A lysine on a loop of this bacterial DUF669 domain-containing protein offers a binder two things at once: a positive charge to pair with and a long hydrocarbon stem to lean on. Nearby lie a short helix and several strands bearing aromatic and basic side chains. Our starting design is a 64-residue minibinder with three helices. Every structure and outcome here is computed, with no binding measurement behind it.

Target sequence: MDNNNIERELDWDSEINKESEFTLLPEGDYNFTVVSFERARHQGSAKLPPCNKAIVKIKIDGGELGSTTIQHNLFLHTKCEGMLSEFFIAIGLKKHGEKLAMNWNAVQGKTGRCKVYIDTYTRNDGTEGQSNKIKRFLEPAQQSAPAAPSWKTGNKGGW

Starting binder: NTYLTDEEFDQFLEEAVTAYLEALENGGEEAAEEAFDAYFDEARKYMNSEDLQDFQFFFWDLVN

The predicted pose of the binder on its target:
């Protein structure tokens, strides 16, 4: 484990080995680890009333591509119960068909698989940014695969 | 800047759920996942980040 506090200039022939944890991963399926969670409050939006939420920090393991940490909201609301169930199933704390009393203290350190996409957003200054986000949580039996961009002709009846 | 109206959002969500469930019945989990991916990719063209988040959360609640 390296000490992040060592700061020095580099020589012209110095070896470099550091990679950014802000790597933008290609879309696809990845193994993840729950690093932590935080209890918070969703203040309400047009389609989802105010409710409690968990902000889960999820470290995505991209292997040779690097890693990234995603902050993902899980809303404690009946309209969002499906994603809660998928999350707890993915990390092995819930079985299909089981009623679960959620235990958020048990989620840290758990692992699972998820599907990741690239979200494009507009910053306050009008510039565009990109970040990895969770598309869905996957059941433990699904195999992790290197992410390849989804090849699509895009010709199905669009809007 | 062609974001969906609330009515169009609801219609799109209903169509996506229907397509997923039909694919699941006719072709199993792999076909259903392909249907979701197709609708998610289409949603990304017409939904901002907040609406896309709502779409995916409501979608997975409706099909489970």
């Amino acid at each position: 484990m390296d000490n992040n506090n060592i700061e020095r200039e580099l020589d012209w022939d110095s070896e470099i080995n550091k990679e950014s944890e802000f790597t933008l991963l290609p879309e696809g399926d990845y193994n993840f680890t729950v690093v932590s969670f935080e209890r918070a409050r969703h203040q309400g939006s047009a389609k989802l009333p105010p409710c409690n939420k968990a902000i889960v920090k999820i470290k995505i393991d991209g292997g040779e591509l690097g890693s990234t940490t995603i902050q993902h909201n899980l809303f404690l609301h009946t309209k969002c119960e499906g994603m809660l169930s998928e999350f707890f199933i993915a990390i092995g704390l819930k079985k299909h068909g089981e009623k679960l009393a959620m235990n958020w203290n048990a989620v840290q350190g758990k692992t699972g698989r998820c599907k990741v996409y690239i979200d494009t957003y507009t910053r306050n200054d009008g510039t565009e940014g990109q970040s990895n986000k969770i598309k869905r949580f996957l059941e433990p039996a699904q195999q992790s695969a290197p992410a390849a961009p989804s090849w699509k002709t895009g010709n199905k009846g669009g809007w | 800047n062609t974001y969906l109206t609330d009515e169009e959002f609801d219609q799109f969500l209903e169509e996506a759920v229907t397509a997923y469930l039909e694919a699941l019945e006719n072709g199993g989990e792999e076909a259903a996942e392909e249907a979701f991916d197709a609708y998610f990719d289409e949603a990304r063209k017409y939904m901002n980040s907040e609406d896309l988040q709502d779409f995916q959360f409501f979608f997975w609640d409706l099909v489970n």

Each candidate makes substitutions in the baseline, the best binder so far.

Does serine in place of Asp61, with glutamine in place of Asn64, weaken binding? Asp61, in the third helix, touches target Lys79 and hydrogen-bonds to the Gly82 backbone, while the terminal Asn64 bonds to target Glu86.

Prediction: No, it strengthens it, and this becomes the baseline. Ser61 bonds to the backbone of target Lys79, Glu81 and Gly82, and Gln64 rests against Gly82. A small hydroxyl may suit the start of this target helix, though either substitution could be responsible.

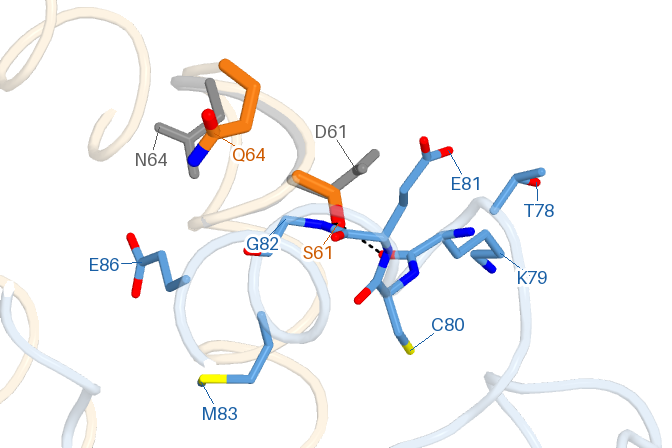
Ser61 and Gln64 near target Lys79, Glu81, Gly82 and Glu86, with old side chains gray, new ones orange and target residues blue. These views use one predicted model apiece and draw its polar contacts as dashes; the discussion ignores those that don't recur across predictions.

In the first helix, Asp6 forms a salt bridge with target Lys47 and Phe9 leans on it. Serine in place of Asp6 and aspartate in place of Phe9 would impair recognition: true?

Prediction: True, recognition suffers. Neither new residue keeps a steady contact, so the first helix probably loses its hold on the lysine.

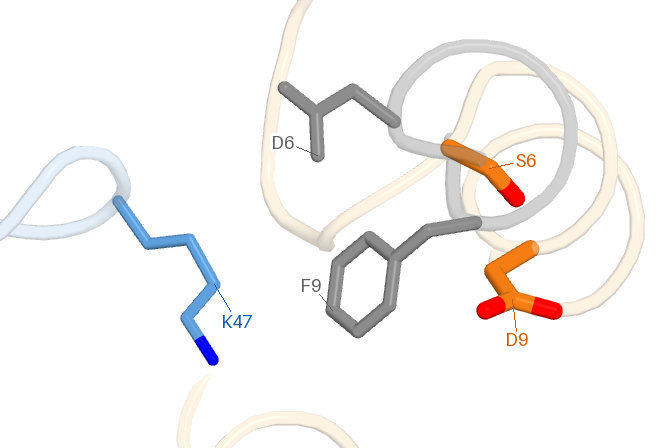
Ser6 and Asp9 with target Lys47.

Phe57, in the third helix, lies against target His72, Asn73, Phe75, Cys80 and Met83. Does glutamine in place of Phe57 improve, impair or maintain binding?

Prediction: It likely improves it, and the baseline takes on Gln57. Glutamine still touches Phe75, Cys80 and Met83, and adds a hydrogen bond to the Asn73 backbone. This greasy-looking pocket seems to welcome a slender side chain with a polar tip.

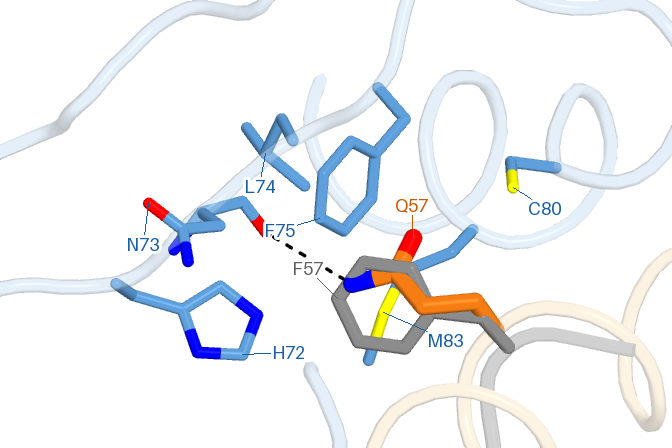
Gln57 among target His72, Asn73, Phe75, Cys80 and Met83.

Is proline in place of Asp54 deleterious? This third-helix aspartate only grazes target Ser45, Lys47 and Leu48.

Prediction: Yes, deleterious. Pro54 sits against Lys47, but binder Glu50 loses its hydrogen bond to target Ser45. Proline lacks a backbone amide hydrogen and may distort the helix.

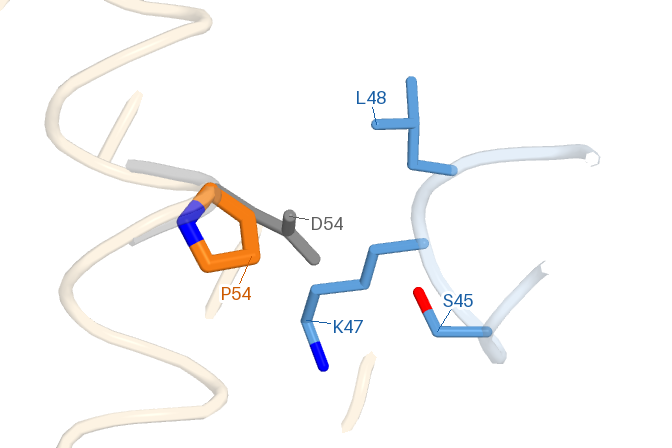
Pro54 beside target Ser45, Lys47 and Leu48.

Does threonine in place of Ser61, which bonds to the target backbone at Lys79, Glu81 and Gly82, leave binding unchanged?

Prediction: Yes, essentially unchanged, so the baseline keeps serine. Threonine makes the same bonds and also touches Lys79. The shared hydroxyl appears to be what matters.

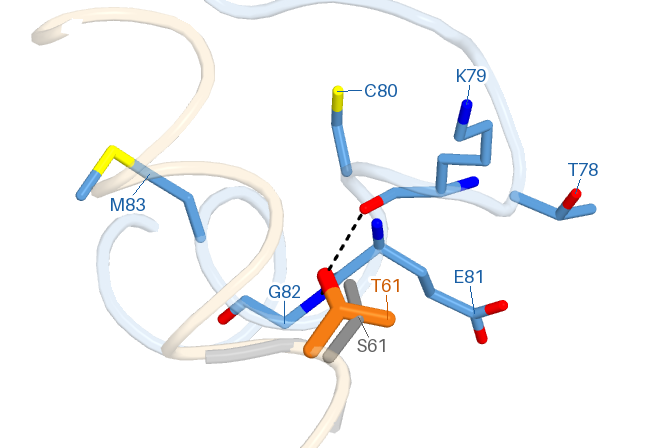
Thr61 near target Lys79, Glu81 and Gly82.

Do methionine in place of Glu50 and tyrosine in place of Phe58 weaken binding? In the third helix, Glu50 bonds to target Ser45, and Phe58 nestles among target Lys47, Leu48, Lys79 and Cys80.

Prediction: Yes, they do. Met50 finds no lasting partner, while Tyr58 bonds to the Lys47 backbone but leaves Leu48. Either loss might explain the decline.

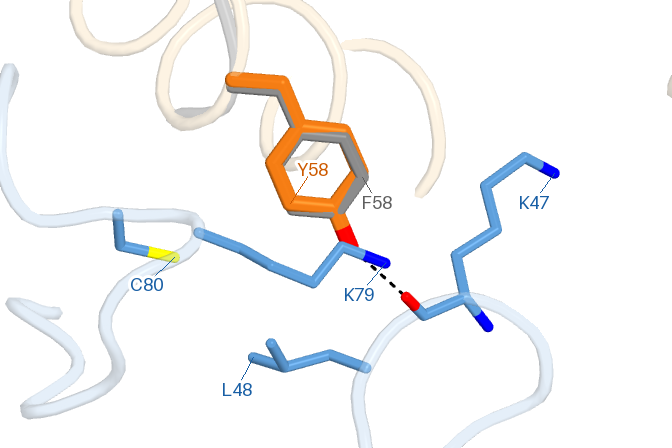
Tyr58 among target Lys47, Leu48, Lys79 and Cys80.

Tyrosine in place of Phe58 alone, in that same niche, would impair recognition. True?

Prediction: True, and severely, more so than the pair. Again the ring gains a bond to the target's Lys47 backbone and gives up Leu48. Accommodating the hydroxyl may pull it from its best fit. The contacts do not show why Met50 softens the loss.

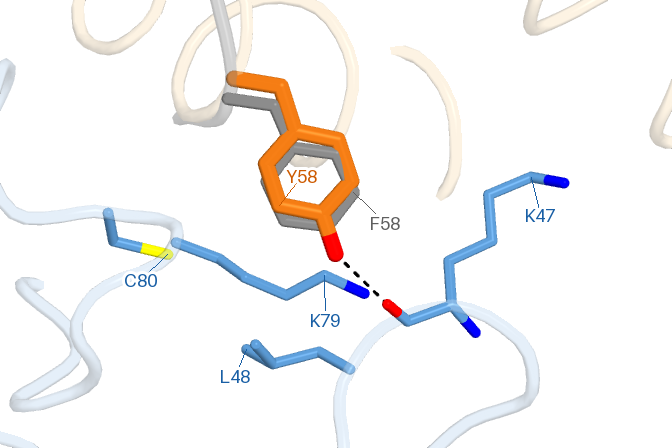
Tyr58 as a lone substitution, with target Lys47, Leu48, Lys79 and Cys80.

Would aspartate in place of Phe9 alone, replacing the ring against target Lys47, improve, impair or maintain binding?

Prediction: It likely impairs it greatly. Asp9 makes no stable contact, and binder Asp6 loses its salt bridge to Lys47. An opposite charge seems a poor replacement for a ring that may hold the lysine in position.

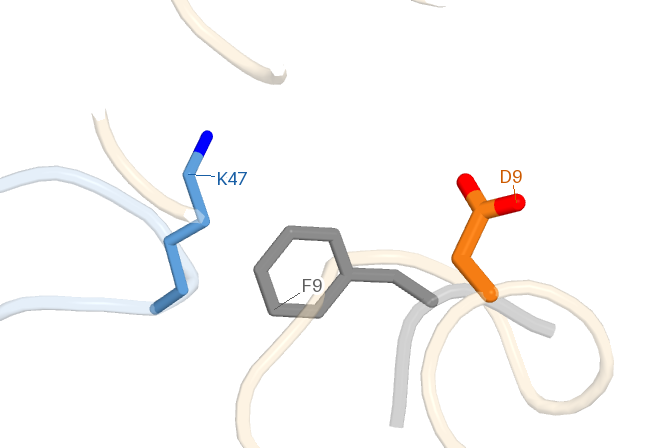
Asp9 with target Lys47.

Is histidine in place of Gln57, with aspartate in place of Ser61, deleterious? Gln57 bonds to the target's Asn73 backbone, and Ser61 to the backbone at Lys79, Glu81 and Gly82.

Prediction: Yes, deleterious. His57 reproduces glutamine's contacts, while Asp61 keeps the bonds to Glu81 and Gly82 but not to Lys79. That points tentatively to the aspartate, without clearing the histidine.

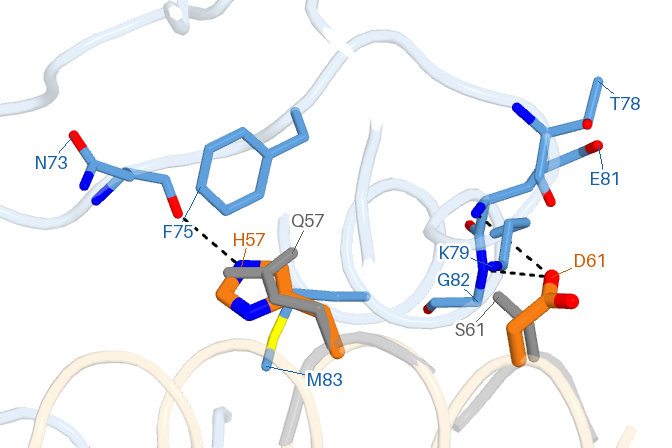
His57 and Asp61 near target Asn73, Phe75, Lys79, Glu81 and Gly82.

Do tyrosine in place of Phe9 and lysine in place of Arg44 leave binding unchanged? Phe9 rests on target Lys47. Arg44, in the second helix, pairs with target Glu27, touches Tyr117 and bonds to the Ile118 backbone.

Prediction: No, binding falls sharply. Both new residues keep their predecessors' partners, so these contacts neither explain the drop nor single out a cause.

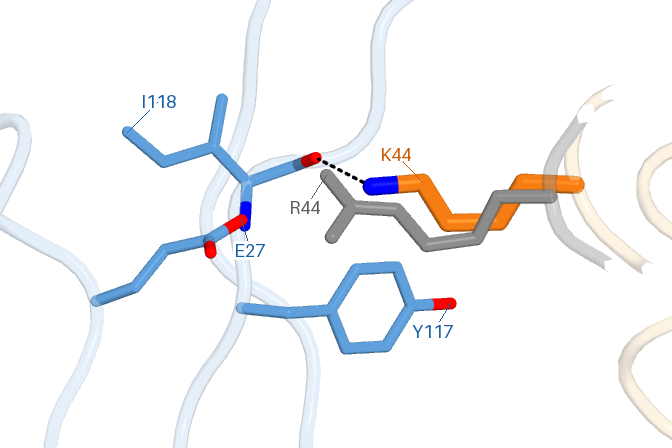
Lys44 with target Glu27, Tyr117 and Ile118.

Does lysine in place of Phe40, a second-helix ring lying against target Tyr117 and Lys135, weaken binding?

Prediction: Yes, drastically, and the binder can no longer be placed reliably on the target. The substitution removes an aromatic surface and would put a positive charge near Lys135, both plausible causes.

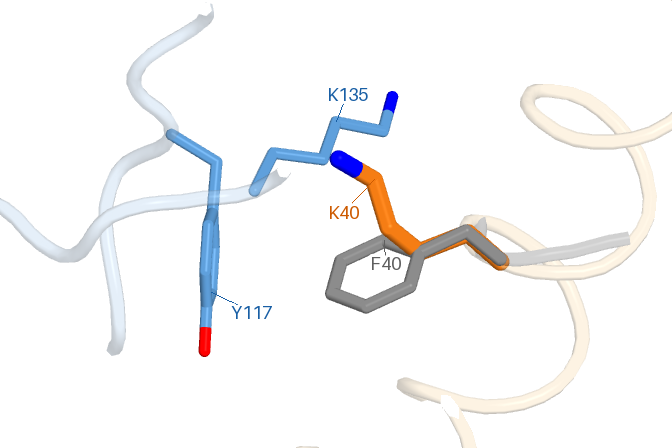
Lys40, overlaid on the earlier design's pose, with target Tyr117 and Lys135.

In the second helix, Asp37 touches target Lys115 and pairs with Lys135, while Phe40 covers Tyr117 and Lys135. Glutamate in place of Asp37 and valine in place of Phe40 would impair recognition: true?

Prediction: True, by a wide margin. Glu37 forms salt bridges with both lysines, but Val40 and binder Arg44 both lose Tyr117. The lost packing may outweigh the extra charge pair, though the two substitutions are not separated here.

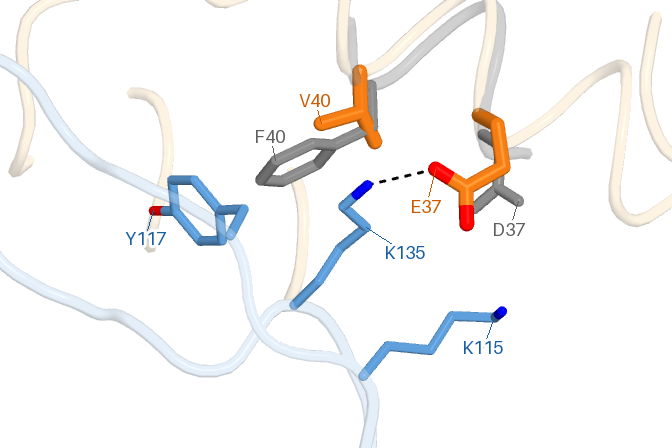
Glu37 and Val40 with target Lys115, Tyr117 and Lys135.

Does aspartate in place of Ser61 alone, trading away the hydroxyl that bonds to the target backbone, improve, impair or maintain binding?

Prediction: It likely impairs it. Asp61 touches target Lys79, but here loses the backbone bonds and sits near the like charge of Glu81. This supports a preference for a neutral hydroxyl.

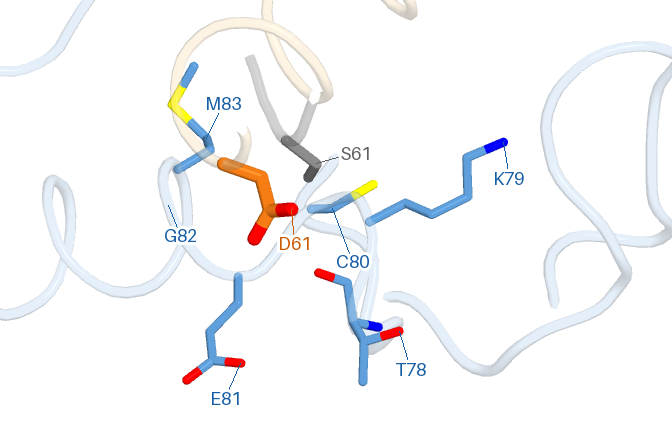
Asp61 near target Lys79, Glu81 and Gly82.

Is alanine in place of Phe36 deleterious? This second-helix ring lies along target Lys135 and Arg136.

Prediction: Yes, strongly so, and no dependable bound arrangement emerges. A methyl group probably cannot cover those long side chains, and the binder's own helix packing may suffer too.

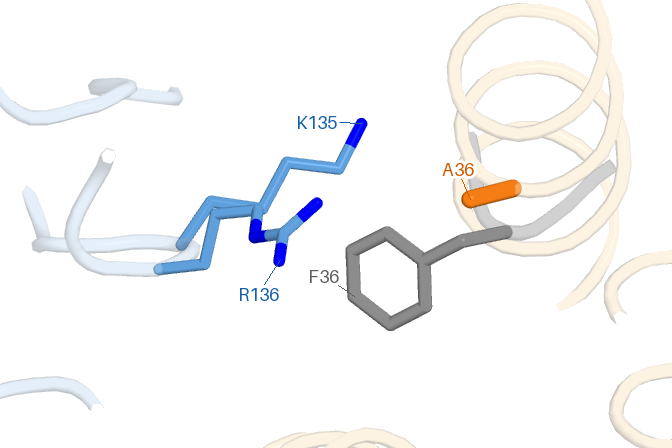
Ala36 with target Lys135 and Arg136.

Does tyrosine in place of Gln57 leave binding unchanged? The glutamine bonds to the target's Asn73 backbone and touches Phe75, Cys80 and Met83.

Prediction: No, binding goes down. Tyr57 keeps all of these and adds a hydrogen bond to target His72, but binder Gln53 loses its bond to Asn73. As with phenylalanine, a bulky ring may fit less comfortably than glutamine.

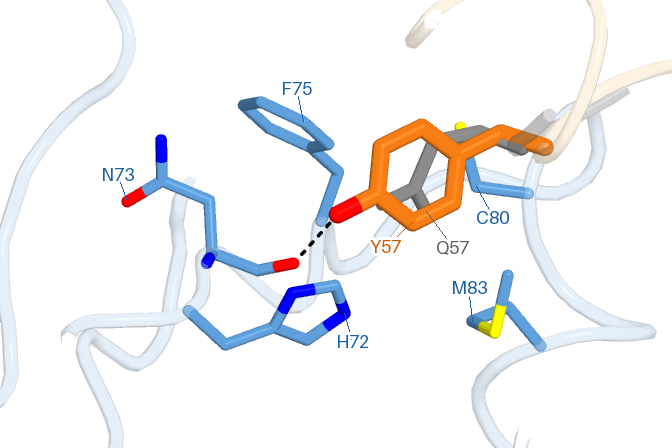
Tyr57 among target His72, Asn73, Phe75, Cys80 and Met83.

Does lysine in place of Leu21, a first-helix residue with no steady target contact, weaken binding?

Prediction: No, it strengthens it, and Lys21 joins the baseline. The lysine also stays clear of the target. Elsewhere, binder Asp37 switches its salt bridge from target Lys135 to Arg136, Asp54 meets target Lys47, and Trp60 meets target Met83. The benefit looks indirect, and its cause is unclear.

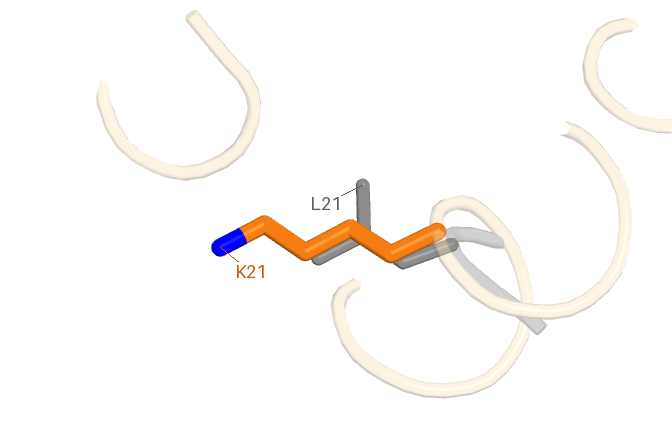
Lys21, with no target residue close enough to draw.

Leucine in place of Phe40, the ring against target Tyr117 and Lys135, would impair recognition. True?

Prediction: True, markedly. Leu40 keeps Tyr117 but loses Lys135, and binder Glu33 shifts from target Arg136 to Lys135. Hydrophobicity alone seems insufficient, since of the residues tried only phenylalanine spans both partners.

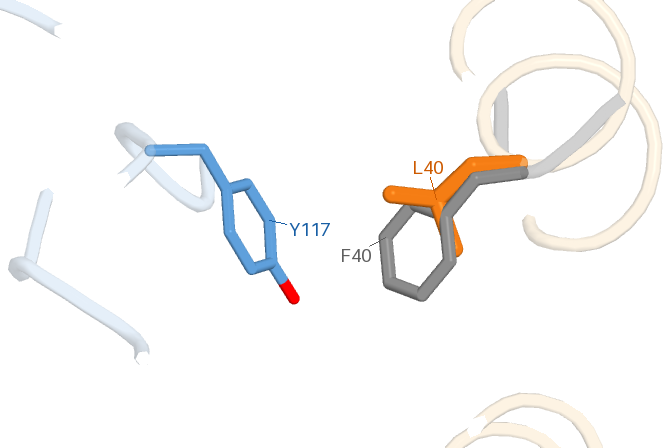
Leu40 with target Tyr117, the old binder overlaid on the new pose.

Would tyrosine in place of Phe9 alone, against target Lys47, improve, impair or maintain binding?

Prediction: It likely impairs it severely, so the earlier pair did not need Lys44 to do badly. Tyr9 still touches Lys47, and contacts shift along the second helix. The hydroxyl may disturb the binder's own packing, but the contacts give no clear answer.

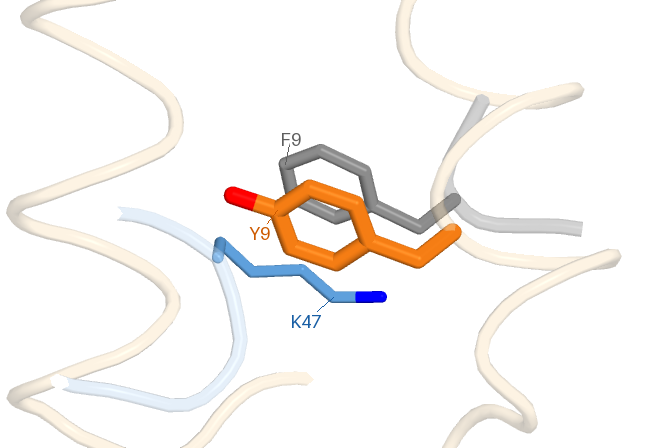
Tyr9 with target Lys47.

Is tyrosine in place of Phe9, with glutamate in place of Gln53, deleterious? Phe9 leans on target Lys47, while Gln53, in the third helix, bonds to target Asn73 and touches Phe75.

Prediction: Yes, highly deleterious. Both positions keep their partners, though binder Asp51 loses its salt bridge to Lys47. Tyr9 alone is enough for a large drop, so we learn little about Glu53.

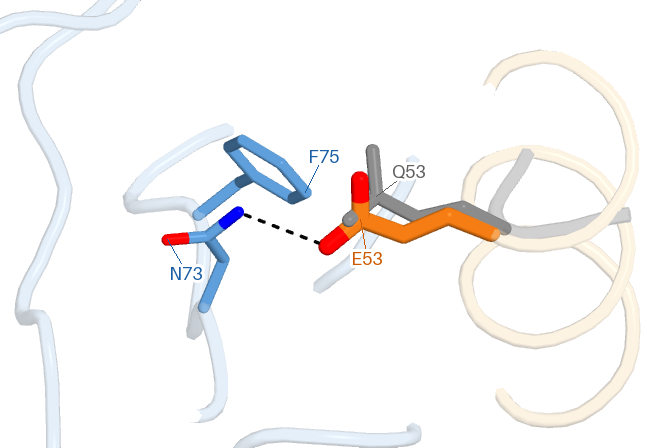
Glu53 with target Asn73 and Phe75.

The best design overall carries Lys21, Gln57, Ser61 and Gln64. It is predicted to bind far better than the start, with a confidently modelled interface.

Final binder: NTYLTDEEFDQFLEEAVTAYKEALENGGEEAAEEAFDAYFDEARKYMNSEDLQDFQQFFWSLVQ

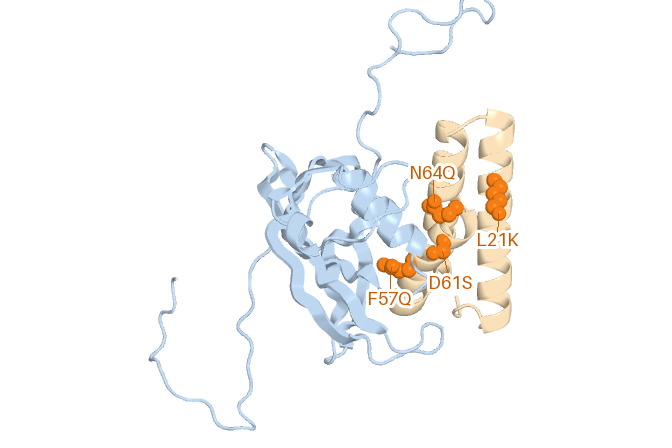
The final complex, with the target pale blue, the binder pale orange and side chains that differ from the start as orange spheres.

The predictions favor phenylalanine at four binder positions: 9 and 58 against target Lys47, 36 against Arg136, and 40 across Tyr117 and Lys135. They also favor glutamine at 57, reaching the target's Asn73 backbone, and serine or threonine at 61, bonding to the backbone around Glu81. Lysine at 21 helps from outside the interface.

Salt bridges surround these contacts in the model: binder Asp6 and Asp51 with target Lys47, Glu33 and Asp37 with target Arg136, Asp41 with target Lys135, and Arg44 with target Glu27. Their individual value is untested.

The predictions argue against tyrosine at 9, 57 or 58, aspartate at 9 or 61, proline at 54, and smaller or charged replacements for the rings at 36 and 40. On this target, they favor preserving the fit of the phenylalanines and placing compact, neutral polar groups where the backbone is exposed.